The target is an Agenet domain-containing protein from Prunus.

Target sequence: MGFPRAKAFKEGKRVEVCSREDGFQGSYYGATILQNTGDNKYKVKYNRLVSEDDHSIPLEEVVEGDEIRPLPPLPPPKKTKAGFADGDRVDAFDNDGWWSGIITGKVGCYFGVYFETGHHIGYPERMLRHHMDWRNGEWFFYH

Starting minibinder sequence: MLTKSEYRDLSNGRRGPGFKGDKMSFEDMVRLYIEELRSKYPNISDEKAVSKLMSKFKMPPSEAEELLRKFQ

This is the structural model for those sequences.
């Protein structure tokens, strides 16, 4: 399969990093492009993660272009129903990033989210978004 | 804000910040659901409540019975 020519991310563009690093699979962390370093790699500055060496400064690192996506569109596509239903694919905002899971139901004002790791955690609606995938320059929504 | 090492995997629950704020543990979700059941169905039998817990959370009967007793 030929690699589609992805548009280069411009310096200053706000993006999400879906790191392939162990322990971050299925997560999306907001970042800003600092530099296109060539070879489909980008230096980014994370919005909500800090440096291991100095916790007072934002984390900067070089990531692969295929670990980066634009910010998802808001509001969601027309076919998105209001609210969340059992079985919906969602991202829950936790640990300063978005973590992909499945809605298991609502209890009071909390929606249960089941994660691939086996965790089951309840979140209020404001901590949730419908999950979208970025593939070959296009957004895909699951319902 | 924390480091990547501190946030690695949601299962690293030893880190207190991961449970601060507006989220609810699984056990607390079950407790809240039981309270809702009893409010909505004041005369619900233990057998029926166990059945609803099993269906809602996909748990085995013994776990549902234990949690129902725990959250009298």
């Amino acid at each position: 399969m030929g690699f589609p020519r992805a548009k280069a991310f411009k310096e200053g563009k706000r993006v999400e990093v879906c790191s392939r690093e162990d322990g971050f699979q299925g997560s999306y962390y907001g970042a800003t492009i600092l530099q296109n370093t060539g070879d489909n790699k980008y230096k980014v500055k994370y919005n909500r993660l800090v440096s291991e060496d100095d916790h007072s400064i934002p984390l900067e690192e070089v990531v692969e272009g295929d670990e980066i996506r634009p910010l998802p569109p808001l509001p969601p596509p027309k076919k998105t129903k209001a609210g969340f239903a059992d079985g919906d694919r969602v991202d829950a905002f936790d640990n300063d990033g978005w973590w992909s899971g499945i809605i298991t139901g609502k209890v009071g004002c909390y929606f249960g989210v089941y994660f691939e790791t086996g965790h089951h955690i309840g979140y209020p609606e404001r901590m949730l978004r419908h999950h979208m995938d970025w593939r070959n320059g296009e957004w895909f929504f699951y319902h | 804000m924390l480091t990547k090492s501190e946030y690695r995997d949601l299962s690293n629950g030893r880190r207190g910040p991961g449970f601060k704020g507006d989220k609810m543990s699984f056990e607390d979700m079950v407790r809240l659901y039981i309270e809702e059941l009893r409010s909505k169905y004041p005369n619900i039998s233990d057998e029926k409540a166990v059945s609803k817990l099993m269906s809602k959370f996909k748990m085995p009967p013994s776990e549902a019975e234990e949690l129902l007793r725990k959250f009298q």

All structures are computed models of binder and target together, and every binding outcome is a prediction drawn from them, not a measurement.

With S5→H + Y7→T + M29→T, the binder is predicted to bind far less avidly than the starting design, which remains the reference. Originally, binder S5 hydrogen-bonds to target E52, Y7 lies against target F24, L49, N95 and D96 and hydrogen-bonds to D96, and M29 covers target G112 and G122. The variant has no reliable modelled position on the target. Threonine lacks the reach of tyrosine or methionine, a plausible cause, but this step cannot separate the mutations.

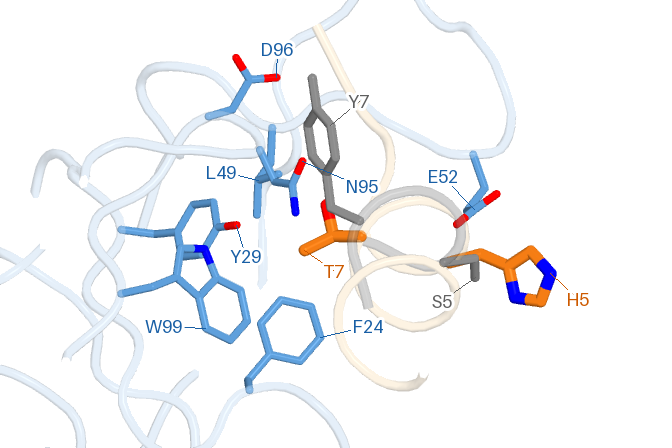
Y7→T and S5→H near target F24, L49, E52, N95 and D96, with old side chains in gray, new ones in orange and target residues in blue. Only one of the repeated predictions is pictured each time, with dashes for its possible hydrogen bonds; the text counts only contacts that most of the models share.

Carrying S11→N + G16→E, the binder forms a stronger predicted interaction and becomes the reference. In the first helix, S11 rests against target H119, whereas N11 hydrogen-bonds to target N95 and the G23 backbone and lies against W99. Its amide, both donor and acceptor, seems suited to this partly polar site, and neighbouring binder N12 gains a hydrogen bond to target D22. Loop position 16 makes no lasting contact in either form, though glutamate could act by restricting the loop's flexibility.

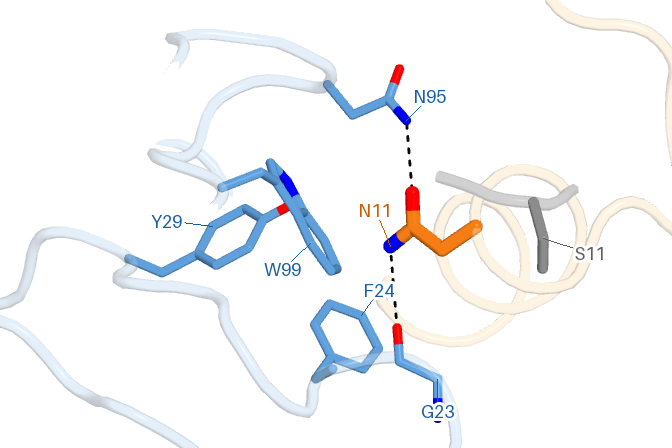
S11→N near target G23, N95 and W99, with the old binder superposed on the new pose.

For this binder, L10→F is neutral in the predictions and is not kept. In the current reference, L10 only grazes target N95, and phenylalanine merely brushes N95 and H119. The larger ring apparently finds little surface to bury.

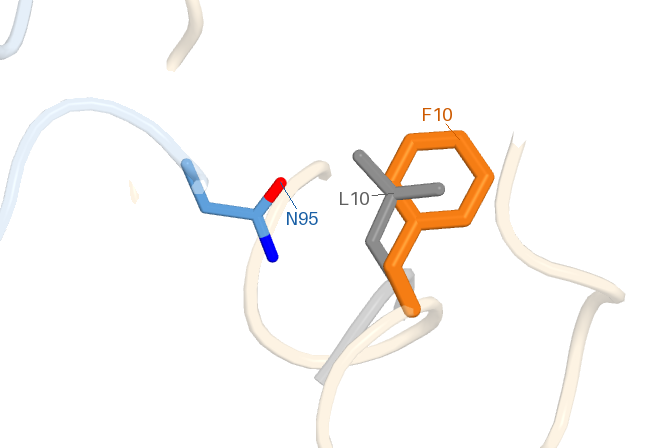
L10→F beside target N95.

The mutation S5→E leaves the predicted hold neither tighter nor looser, so serine stays. Glutamate gives up the side-chain hydrogen bond to target E52 but preserves the backbone one. The hydroxyl therefore seems dispensable, and even a like charge beside E52 is tolerated.

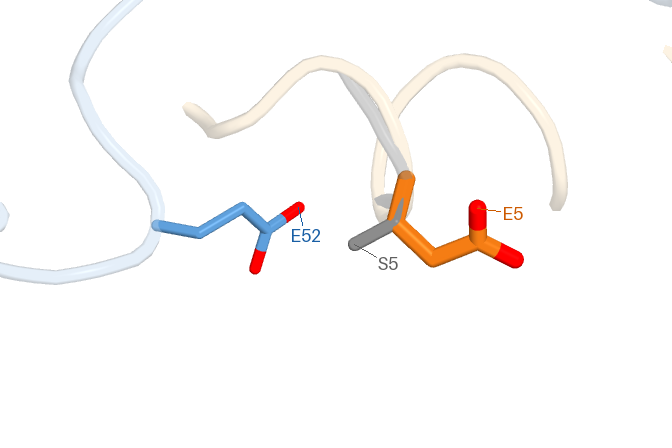
S5→E beside target E52.

With F26→L, the binder is expected to bind much as before, and the reference stands. Both residues, at the start of the second helix, lie against target H120. A medium-sized hydrophobic group appears to serve as well as an aromatic ring here.

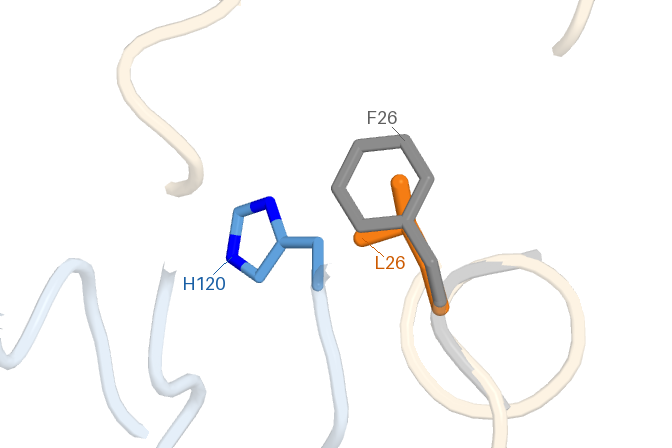
F26→L beside target H120.

The variant T3→V + D22→W has a far weaker computed interaction than the reference and is discarded. Binder T3 hydrogen-bonds to target E52 and touches H55, while binder D22 rests on target P124 and forms a salt bridge with R126. The variant cannot be placed on the target with confidence. Valine removes a hydroxyl, and tryptophan replaces a complementary charge with a bulky ring; either or both could be responsible.

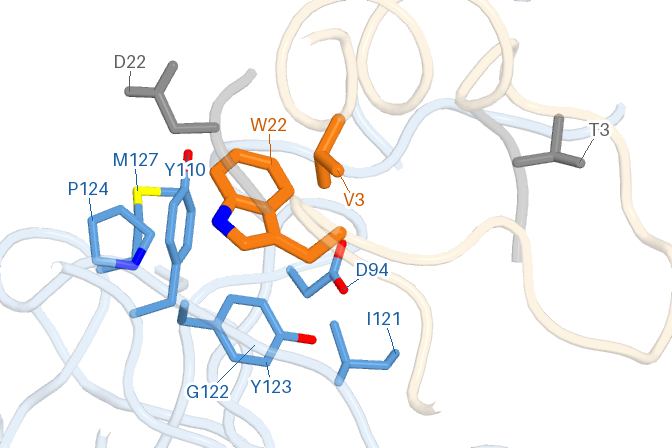
D22→W and T3→V, with the variant superposed on the earlier pose and target Y110, Y123 and P124 among the residues drawn.

The mutation M24→L is predicted to help binding and is carried forward. Leucine, like methionine, lies against target Y110, and the backbone hydrogen bond to target G122 persists. The difference appears nearby, where binder M29 leaves target V107 and gains H120 and I121. The branched, less flexible leucine may seat this loop and the following helix better, although its own contacts do not explain the gain.

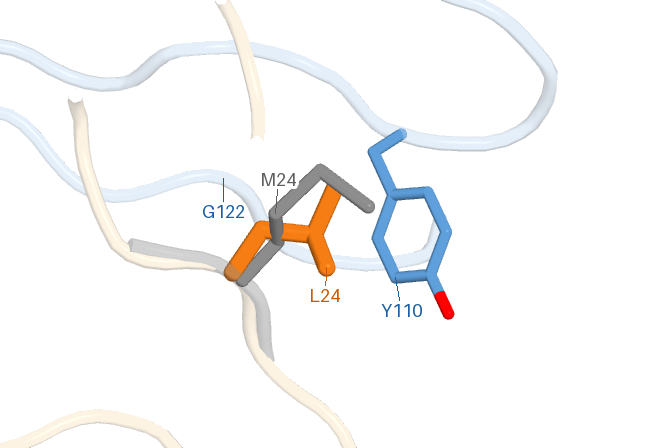
M24→L beside target Y110 and G122.

The effect of N12→R + K56→L is a looser predicted hold, and neither is retained. R12 turns a hydrogen bond with target D22 into a salt bridge, which looks favourable. In the third helix, however, K56 had hydrogen-bonded to the backbone of target K106, whereas leucine only skims T104, G105 and V107, and binder F57 loses V107. The likelier cost is that leucine surrenders a polar contact without supplying close packing in return.

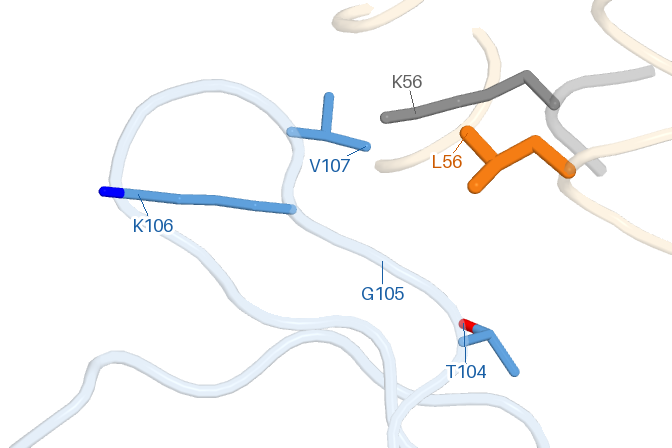
K56→L near target T104, G105, K106 and V107.

With E6→H + R8→N, the binder is expected to bind less avidly, so the reference is unchanged. Binder E6 has only a marginal contact with target H55, and histidine has none. R8 forms a salt bridge with target E21 and a hydrogen bond to the target D22 backbone, while the short, neutral asparagine simply rests on G23 and F24. Binder N11 also loses its contacts. This acidic target loop probably prefers a long, positively charged partner.

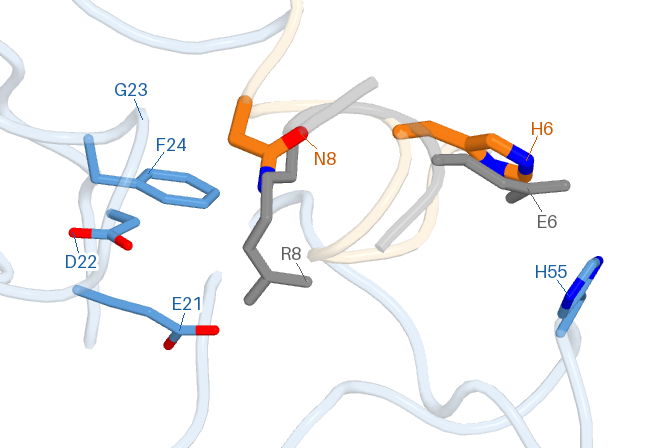
R8→N and E6→H near target E21, D22, G23, F24 and H55.

Carrying R15→G + L32→Y + F57→A, the binder forms a far weaker modelled interaction and is set aside. Binder R15 has no persistent contact, and glycine scarcely reaches target I121. L32 and F57 both lie against target V107, which tyrosine only grazes and alanine misses, and binder M29 loses H120 and I121. Disrupted hydrophobic packing around V107 is a reasonable explanation, although changes to the binder's own fold or loop may contribute.

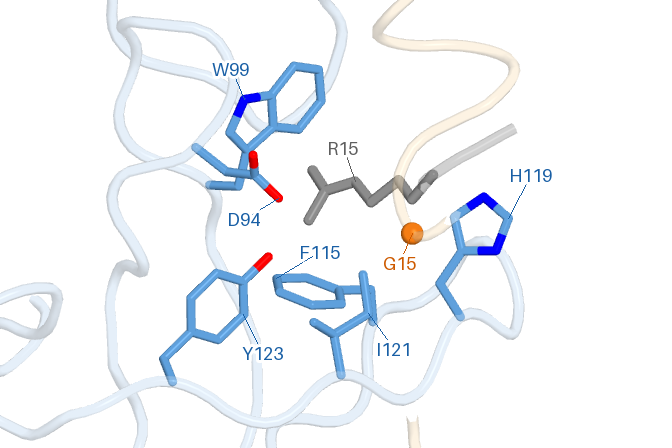
R15→G near target W99, F115, H119 and I121.

The pair E6→R + K56→R is computed to be neutral and is not adopted. R6 makes no lasting contact. R56 keeps the hydrogen bond to the target K106 backbone, adds one to the T104 backbone and rests on G105, while binder F57 loses V107. Arginine seems to fill the role of lysine along this strand with no net benefit.

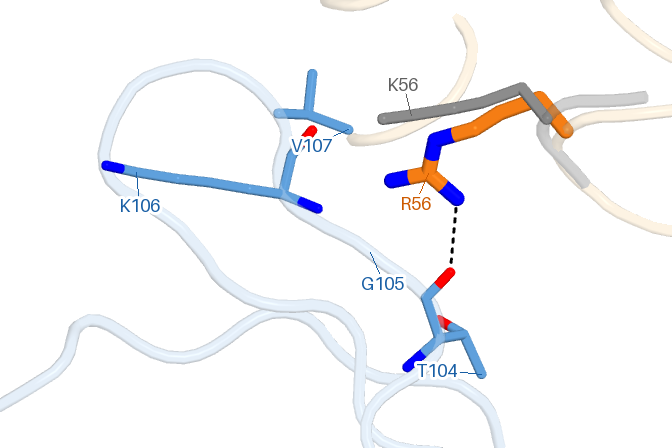
K56→R along target T104, G105, K106 and V107.

Under E6→D + N11→V, the predicted hold is about the same, and the reference stays. D6 makes no steady contact, like the other replacements there. V11 cannot form the side-chain hydrogen bonds of asparagine, yet it sits against target G23 and W99. Occupying the space beside W99 may therefore matter more than those bonds, though a new hydrogen bond from binder D22 to target Y110 could also compensate.

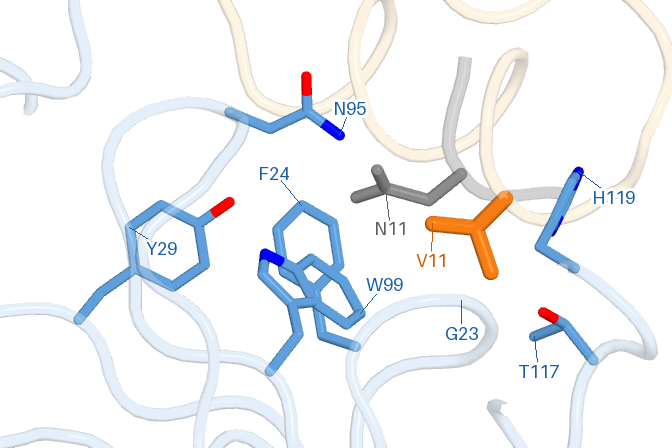
N11→V near target G23, N95 and W99.

With N12→K + R15→F + K56→F, the binder is predicted to bind more avidly, and it becomes the reference. K12 forms a salt bridge with target D22 in place of a hydrogen bond. F15 settles against target F115, T117, H119 and I121, a largely hydrophobic and aromatic patch that arginine had not engaged. F56 exchanges the hydrogen bond of lysine for packing across target G105, K106 and V107, as binder F57 loses V107. Its flat ring may cover the glycine-exposed strand better than leucine does. Each mutation could contribute.

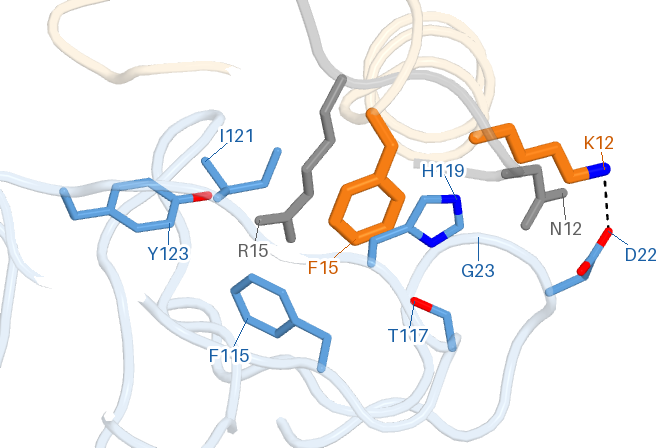
R15→F and N12→K near target D22, G23, F115, T117, H119 and I121.

The variant F15→M forms a weaker predicted interaction than this new reference and is rejected. Methionine makes only glancing contact with target N95 and I121, abandoning most of the patch that phenylalanine covers, and binder R14 loses target W99. As the only mutation, it shows that position 15 matters and suggests that a rigid aromatic face fits where a flexible hydrophobic chain does not.

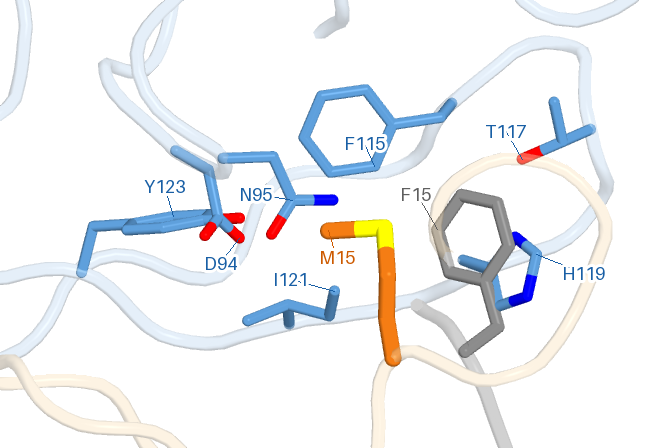
F15→M near target N95, F115, T117, H119 and I121.

The combination F15→M + M29→L also hinders predicted binding, and the reference holds. M15 now has no stable contact. Binder M29 spans target G112, H120, I121 and G122, whereas leucine touches V107 and G122. Unbranched methionine may follow this surface better, but F15→M is unfavourable alone, so no separate penalty can be assigned to leucine.

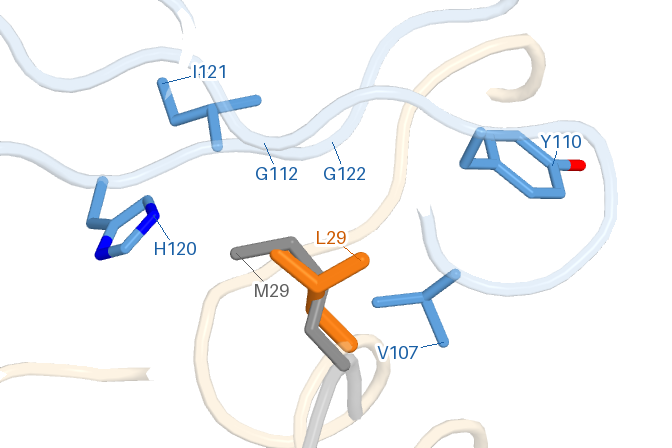
M29→L near target V107, G112, H120, I121 and G122.

The effect of R14→G + E27→D is a tighter predicted hold, and both are kept. Binder R14 forms a salt bridge with target D94, hydrogen-bonds to Y123 and lies against W99, while glycine only brushes T117. Position 27 has no steady contact before or after. These losses do not explain the gain. Glycine may let the loop resettle, since binder F15 now reaches target D94, but a stabilising effect of D27 on its helix cannot be excluded.

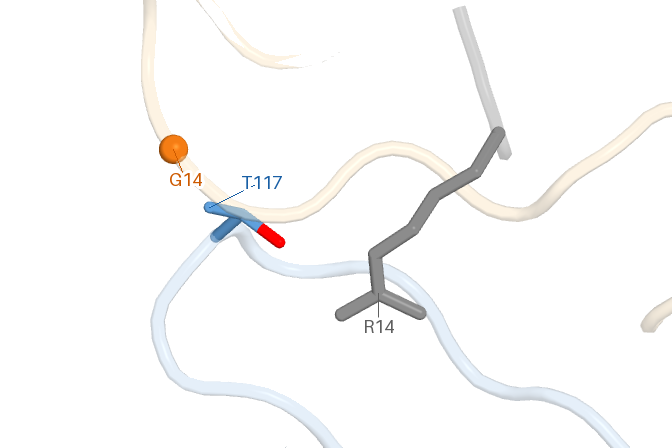
R14→G near target T117, with the old binder superposed on the new pose.

This design is the best overall, with far better predicted binding than the start. It carries S11→N + N12→K + R14→G + R15→F + G16→E + M24→L + E27→D + K56→F.

Final sequence: MLTKSEYRDLNKGGFEPGFKGDKLSFDDMVRLYIEELRSKYPNISDEKAVSKLMSFFKMPPSEAEELLRKFQ

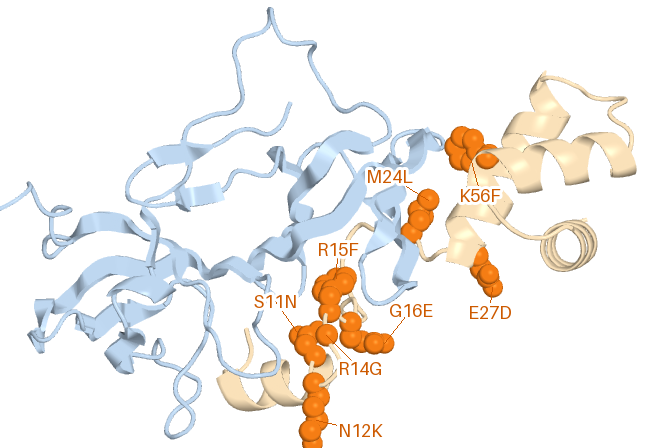
The final complex, with the target in pale blue, the binder in pale orange and side chains that differ from the start as orange spheres.

The predictions favour a binder that combines complementary charges with well-fitted hydrophobic groups. In the final model, binder K4 and R8 pair with target E21, K4 also with E61, K23 with target D94, and binder D22 with target R126. Binder T3 lies beside target E52, and Y7 packs on target F24 and L49 while hydrogen-bonding to D96. Backbone hydrogen bonds from binder L2, L24 and F26 to target V50, G122 and H120 complete this framework, much of which is not tested individually.

The clearest side-chain preferences are phenylalanine over methionine at binder position 15, facing target W99 and F115, and leucine over methionine at 24, against target Y110. The models also support a compact residue at 11, methionine at 29, and hydrophobic cover of target V107 by binder L32, Y33 and F56. Glycine at 14 accompanies a loop in which binder E16, P17 and G18 all meet the target. Positions 5, 6, 10 and 26 tolerate some substitutions without benefit. On evidence from combined mutations, the predictions disfavour shortening binder Y7 or M29, removing the charge of R8 or D22, and disturbing the packing around target V107.